# Mutating a nanobody against a putative bacterial transcriptional regulator

Target, a putative transcriptional regulator from bacteria: MSDILKMAHDMAKDLHKVGAMDDITMRVMDELCLPEPKTFSASEIKAIRKKTRMSQAVFAAFLNVGSNTIAQWEQGNRSPSGPSVRLLDVIDRKGIEAIV

Starting nanobody, numbered sequentially along the chain: QVQLQESGGGLVQAGGSLRLSCTASGRTSNIDVTGWFRQAPGKDREFVAAIDASGIVTDNAGSVKGRFTISRDNAKNTVYLQMNSLKPEDTAVYYCAAFALEIGPRITYDDYWGQGTQVTVSS

A model of the two together, with the target as the first chain:
Amino acid sequence: MSDILKMAHDMAKDLHKVGAMDDITMRVMDELCLPEPKTFSASEIKAIRKKTRMSQAVFAAFLNVGSNTIAQWEQGNRSPSGPSVRLLDVIDRKGIEAIV
Amino acid sequence: QVQLQESGGGLVQAGGSLRLSCTASGRTSNIDVTGWFRQAPGKDREFVAAIDASGIVTDNAGSVKGRFTISRDNAKNTVYLQMNSLKPEDTAVYYCAAFALEIGPRITYDDYWGQGTQVTVSS
Repeated sequence: MSDILKMAHDMAKDLHKVGAMDDITMRVMDELCLPEPKTFSASEIKAIRKKTRMSQAVFAAFLNVGSNTIAQWEQGNRSPSGPSVRLLDVIDRKGIEAIV
Repeated sequence: QVQLQESGGGLVQAGGSLRLSCTASGRTSNIDVTGWFRQAPGKDREFVAAIDASGIVTDNAGSVKGRFTISRDNAKNTVYLQMNSLKPEDTAVYYCAAFALEIGPRITYDDYWGQGTQVTVSS
């Protein structure tokens, strides 16, 4: 998050507290300050899977992706995107139990 | 586009005062927040003070609280930083910065920086 965005967000909170900023604008400011999307290297993906103790095939079925997709991620031939990155992030931070 | 121009920097003895000015030109009606940052040699840039477009709220870094006052004159598109009781540790390049948010069919924002003005406080 940039220094200016942090400055603007802190000011927005103060404006909202005194009734000078509406809830919709405050929510927009909150969403702009969400963490940058995480990316995962091939080795990080393998480490996440190994923590779950699942094979590539079982992990693929669990994430509802094609059976070869995990292998391609772990070889660096494809990168996960969108929903897969979000699931990997949740599993990495909170464990497999967070998405069952 | 918005351009920001700082002025008012210089050399001053400890205990003295300076007033910095940040004058905005271009599409200035979109600016929601204007503030000041500073960077001393060998240090990270740090927040100093901020003011919203209507002057309803201000914020100051703890290190300058009670000594620096931010204000604005919207007729001149200018934001001021009044710096009192200056200390040698206030020596830095001071940058004006502005943030503009547009909520429409798409949500967009822009940030703008001035080129900086040197403030030097001698003991």

All structures and binding effects here are computed predictions, not measurements.

## 1. Position 33

Problem: With the starting nanobody as the reference, what does Val33→Thr do in CDR1?

Solution: Computed binding is essentially unchanged. Threonine keeps valine's contacts with target Met7 and Met11 and adds Ala8. Their similar branched shapes probably make the hydroxyl tolerable.

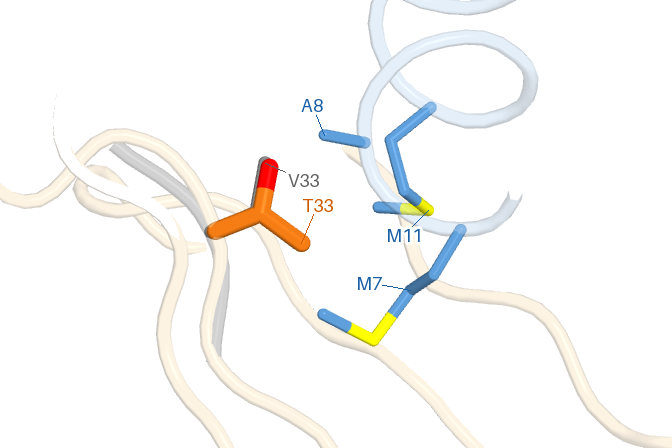
Val33→Thr beside target Met7, Ala8 and Met11, with the old side chain gray, the new one orange and target residues blue. The close-ups each come from a single predicted structure, whose polar contacts are dashed; the discussion ignores those that don't recur across predictions.

## 2. Positions 97 and 99

Problem: How does CDR3 take Ala97→Val + Phe99→Tyr?

Solution: The predicted effect is strongly negative. In the reference, both residues touch target Ile4, and Phe99 also reaches Leu5, Ala8 and Met29. The mutant cannot be placed reliably; added bulk or a hydroxyl may disrupt this nonpolar patch.

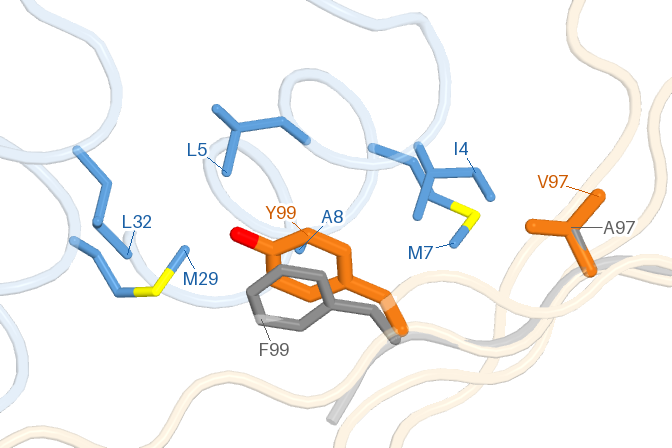
Ala97→Val + Phe99→Tyr overlaid on the reference pose, near target Ile4, Leu5, Ala8 and Met29.

## 3. Positions 51 and 101

Problem: What follows from Ile51→Leu + Leu101→Phe, in CDR2 and CDR3?

Solution: The pair is computed to be highly unfavorable. Ile51 only grazes target Met11, while Leu101 rests against target Val28 and Met29. A ring might crowd that spot, but the mutant's pose is too uncertain to tell, and either mutation could be responsible.

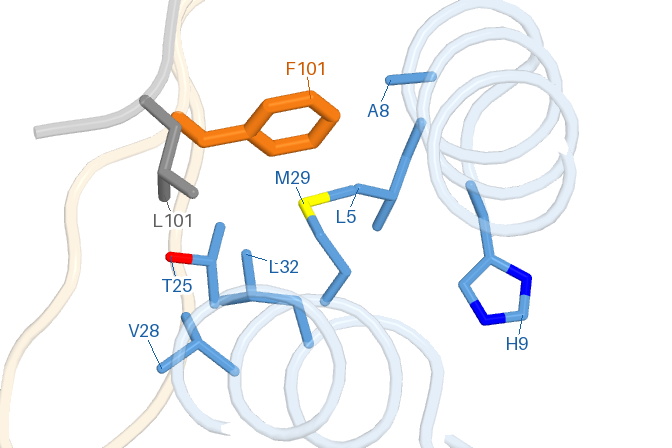
Leu101→Phe overlaid on the reference pose, near target Thr25, Val28, Met29 and Leu32.

## 4. Positions 54 and 100

Problem: Does Ser54→Gly + Ala100→Ser, in CDR2 and CDR3, change anything?

Solution: It is expected to enhance affinity, and this mutant becomes the reference. Neither position consistently touches the target before or after, so contacts offer no explanation. Loop conformation may be involved.

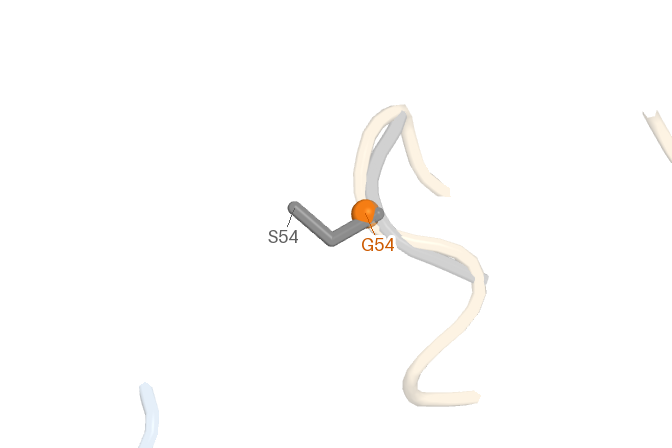
Ser54→Gly, with no target residue close enough to draw.

## 5. Position 111

Problem: What happens when Asp111→Glu lengthens an acidic side chain in CDR3?

Solution: Computed binding goes up, and Glu111 joins Gly54 and Ser100 in the reference. Glutamate keeps the contact with target Ile4 and gains a hydrogen bond to target Ser2, plausibly through its longer reach. Framework Phe37 loses its contact with target Ile4.

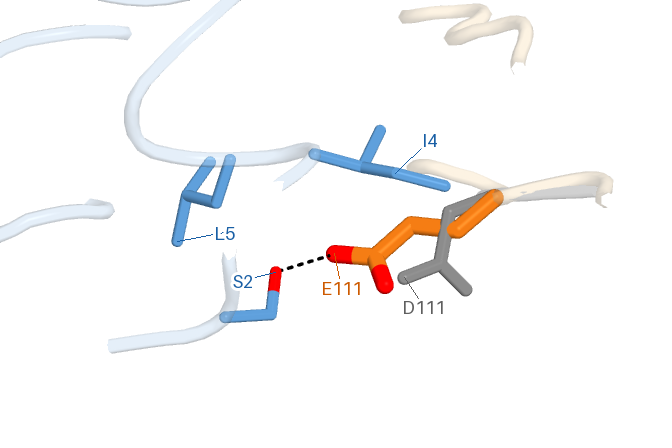
Asp111→Glu beside target Ser2, Ile4 and Leu5.

## 6. Position 33

Problem: How does CDR1 respond to Val33→Glu?

Solution: This mutation is expected to reduce affinity sharply. Glutamate keeps target Met11 and reaches Ala8 but loses Met7. Unlike the small, neutral threonine, it brings a charge into nonpolar surroundings, where shedding water is probably costly.

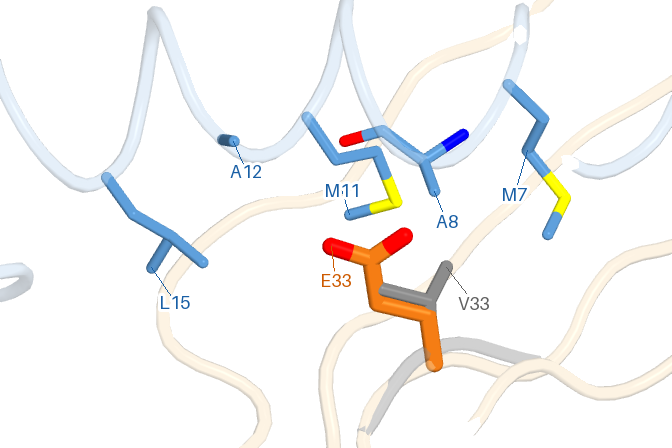
Val33→Glu beside target Met7, Ala8 and Met11.

## 7. Position 99

Problem: What comes of Phe99→Leu in CDR3?

Solution: Computed binding goes down steeply. Leucine still meets target Ile4, Leu5 and Ala8 but misses Met29, and binder Ile103 loses target Thr25 and Val28. The ring apparently spans both groups of helical target residues and helps seat the loop; new contacts elsewhere do not compensate.

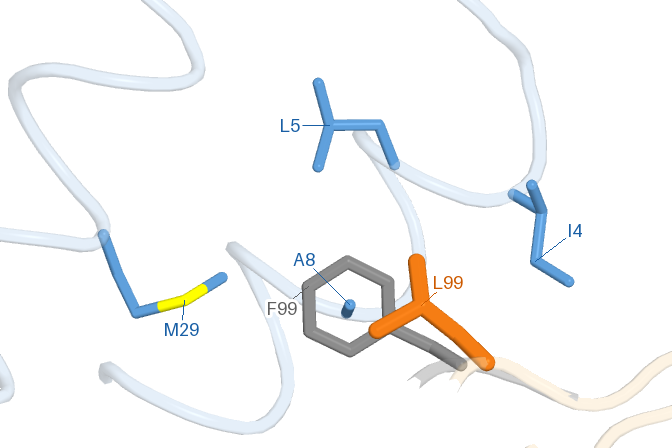
Phe99→Leu among target Ile4, Leu5, Ala8 and Met29.

## 8. Positions 57 and 103

Problem: What about Val57→Tyr + Ile103→Val, in CDR2 and CDR3?

Solution: The predicted effect is negative. Tyr57 retains target Met11 and Asp14 but loses Leu15. The shorter Val103 gives up target Thr25 and only brushes Val28. Either loss of packing could account for the result.

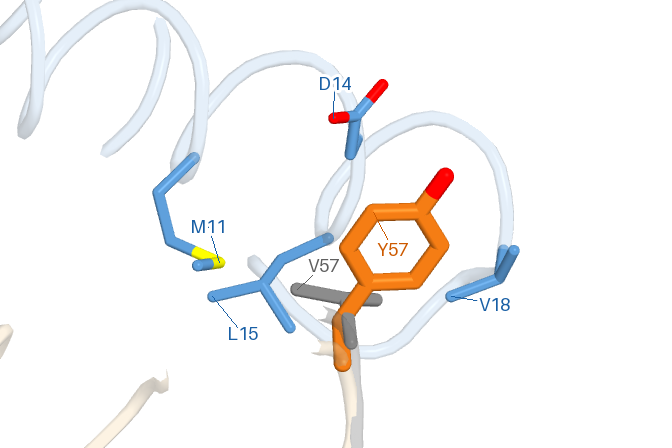
Val57→Tyr beside target Met11, Asp14, Leu15 and Val18.

## 9. Position 109

Problem: What does removing a CDR3 hydroxyl through Tyr109→Phe do?

Solution: It is computed to be unfavorable. Yet phenylalanine keeps target Leu32 and adds Leu5 and Ala8, and tyrosine had no hydrogen bond with the target to lose. The contacts do not explain the decline.

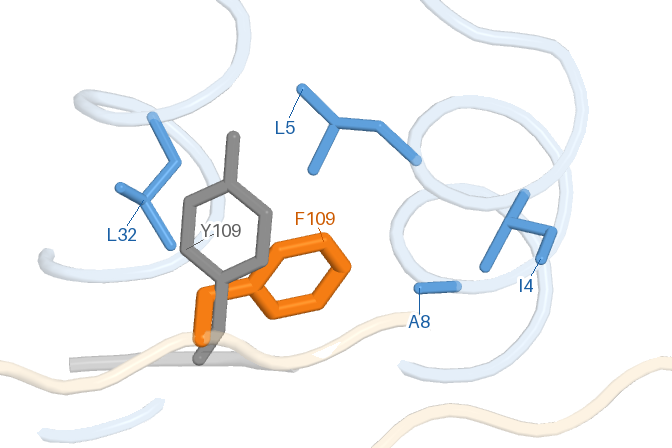
Tyr109→Phe near target Ile4, Leu5, Ala8 and Leu32.

## 10. Position 101

Problem: How does Leu101→Pro affect CDR3?

Solution: The predicted effect is large and negative. Proline loses leucine's hold on target Val28 and Met29. Binder Phe99 also loses target Leu5, and binder Ile103 loses target Thr25 and Val28, suggesting that proline's constrained backbone reshapes the loop.

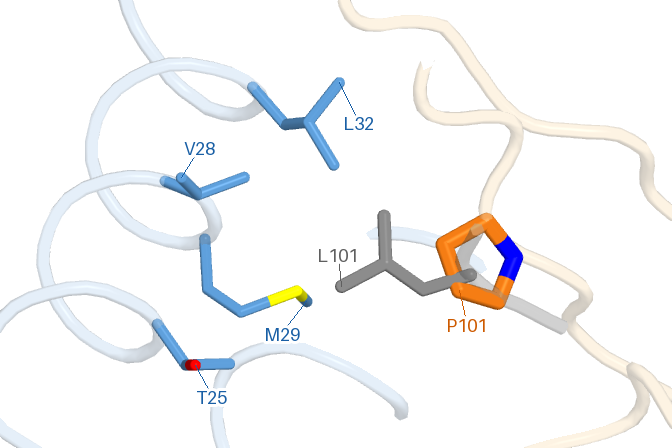
Leu101→Pro near target Thr25, Val28, Met29 and Leu32.

## 11. Positions 57 and 107

Problem: Where does Val57→Gly + Ile107→Leu, in CDR2 and CDR3, lead?

Solution: Computed binding goes down. Glycine only skims target Met11 and Leu15 and loses Asp14. Leu107 keeps target Val28 and adds Leu32, but binder Ile103 loses target Thr25. Greater CDR2 flexibility or shifted CDR3 packing could be the cause.

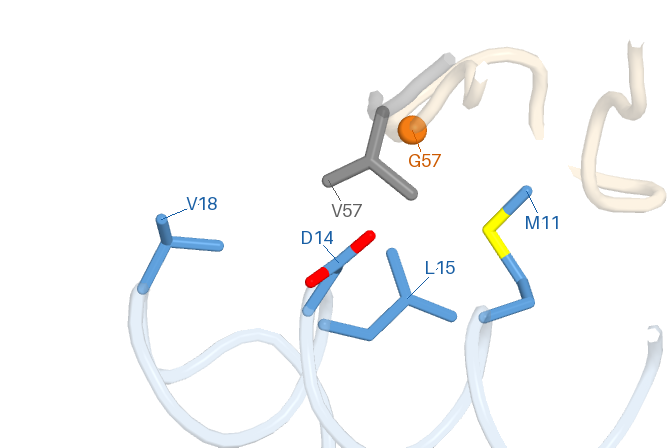
Val57→Gly near target Met11, Asp14, Leu15 and Val18.

## 12. Position 57

Problem: And Val57→Ser alone, in CDR2?

Solution: The predicted effect is neutral, so Val57 stays. Serine makes only faint contact with target Met11, Asp14 and Leu15, suggesting that valine's packing is dispensable. Binder Asp59 also no longer sits close to the like-charged target Asp10, which may offset some loss.

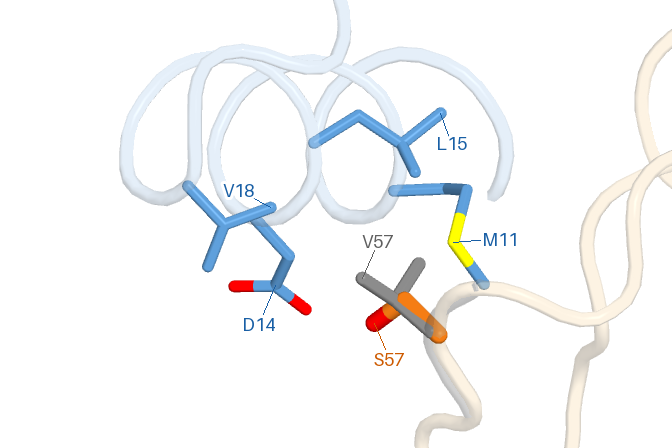
Val57→Ser near target Met11, Asp14, Leu15 and Val18.

## 13. Positions 97 and 99

Problem: What does Ala97→Arg + Phe99→Tyr do in CDR3?

Solution: The combination is expected to reduce affinity greatly. Arg97 still touches target Ile4, but Tyr99 keeps only Ala8, losing Ile4, Leu5 and Met29. Charge and a hydroxyl probably suit this nonpolar patch poorly. Tyr99 also featured in mutant 2, but neither mutant isolates it.

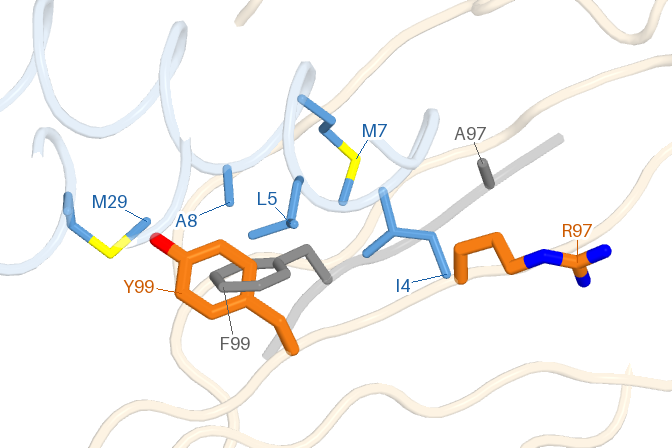
Ala97→Arg + Phe99→Tyr near target Ile4, Leu5, Ala8 and Met29.

## 14. Positions 99 and 111

Problem: How does CDR3 fare with Phe99→Leu + Glu111→Asp?

Solution: Together they are computed to be very unfavorable. Leu99 again misses target Met29, and Asp111 keeps target Ile4 without the hydrogen bond to Ser2. This agrees with the separate comparisons in mutants 5 and 7.

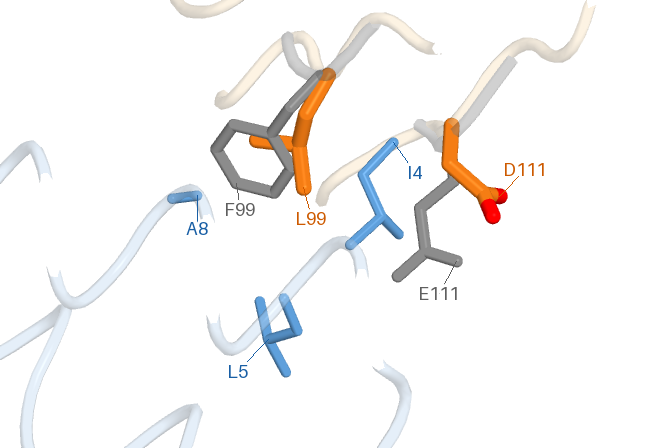
Phe99→Leu + Glu111→Asp beside target Ile4, Leu5 and Ala8.

## 15. Positions 109 and 112

Problem: What is the effect of Tyr109→Asn + Tyr112→Arg in CDR3?

Solution: Computed binding holds about level, and the reference stays. Asn109 has only slight contact with target Leu32, while position 112 grazes target Ile4 both before and after. Neither ring seems essential, though compensation is possible: binder Asp59 is again farther from target Asp10.

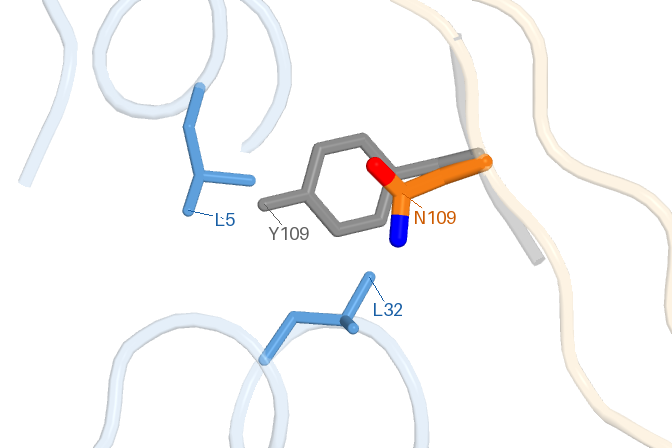
Tyr109→Asn near target Leu5 and Leu32.

## 16. Position 111

Problem: What does Glu111→Tyr bring to CDR3?

Solution: It is expected to reduce affinity. Tyrosine preserves the hydrogen bond to target Ser2 and lies against Ser2, Ile4 and Leu5, so lost contacts are not the explanation. Glutamate's negative charge may suit the start of the target helix, provided the side chain is long enough to reach.

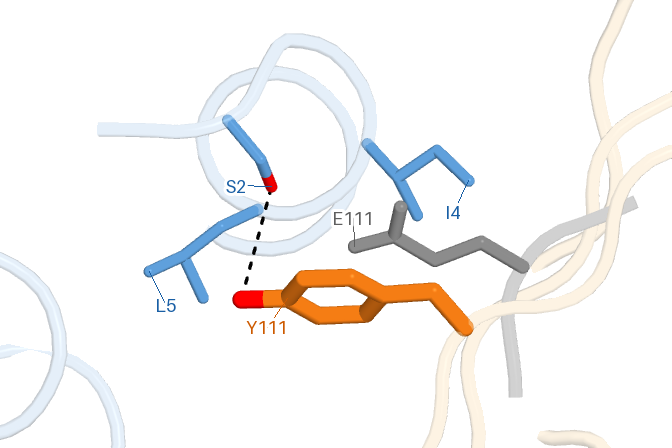
Glu111→Tyr beside target Ser2, Ile4 and Leu5.

## 17. Positions 57 and 111

Problem: What results from Val57→Asn + Glu111→Leu, in CDR2 and CDR3?

Solution: Computed binding goes down drastically, and no dependable pose emerges. Leucine's side chain cannot reproduce glutamate's hydrogen bond to target Ser2, and asparagine replaces the valine facing target Met11, Asp14 and Leu15. Their separate contributions are unknown.

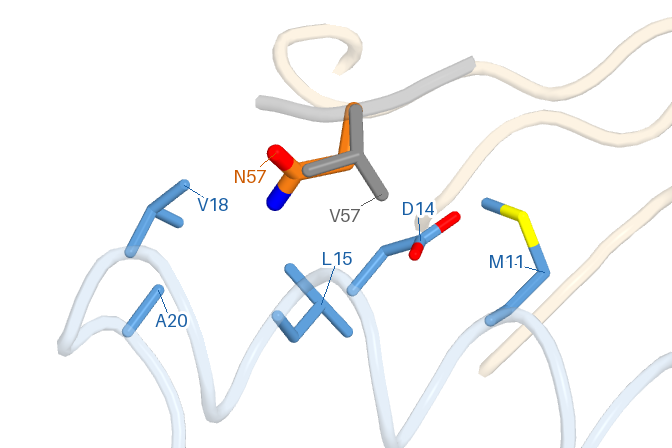
Val57→Asn overlaid on the reference pose, near target Met11, Asp14 and Leu15.

## What the predictions favor

The best design is mutant 5, carrying Ser54→Gly + Ala100→Ser + Asp111→Glu. Its predicted binding is far better than the starting nanobody's, with moderate confidence in the interface.

Final nanobody: QVQLQESGGGLVQAGGSLRLSCTASGRTSNIDVTGWFRQAPGKDREFVAAIDAGGIVTDNAGSVKGRFTISRDNAKNTVYLQMNSLKPEDTAVYYCAAFSLEIGPRITYDEYWGQGTQVTVSS

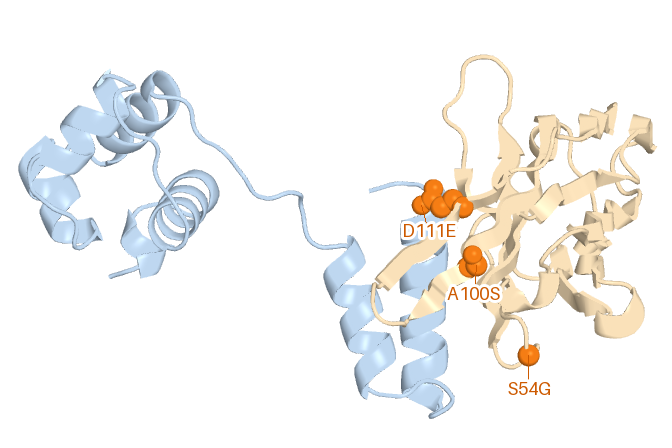
The final complex, with the target pale blue, the binder pale orange and the mutated side chains as orange spheres.

The predictions favor nonpolar side chains fitted to the target's helices. Binder Phe99 spans target Ile4, Leu5, Ala8 and Met29, while binder Leu101, Ile103 and Ile107 gather around target Val28. Position 33 suits a small, uncharged, branched residue against target Met7 and Met11.

At the polar edge, the models favor binder Glu111 bonding to target Ser2, and retain a salt bridge from framework Arg45 to target Asp3. Gly54 and Ser100 are favored as a pair, and position 57 tolerates serine as well as valine.

The predictions argue against glutamate at binder position 33, leucine at 99, proline at 101, phenylalanine at 109, aspartate or tyrosine at 111, and enlarging 97 and 99 together. Extra contacts alone do not ensure better computed binding.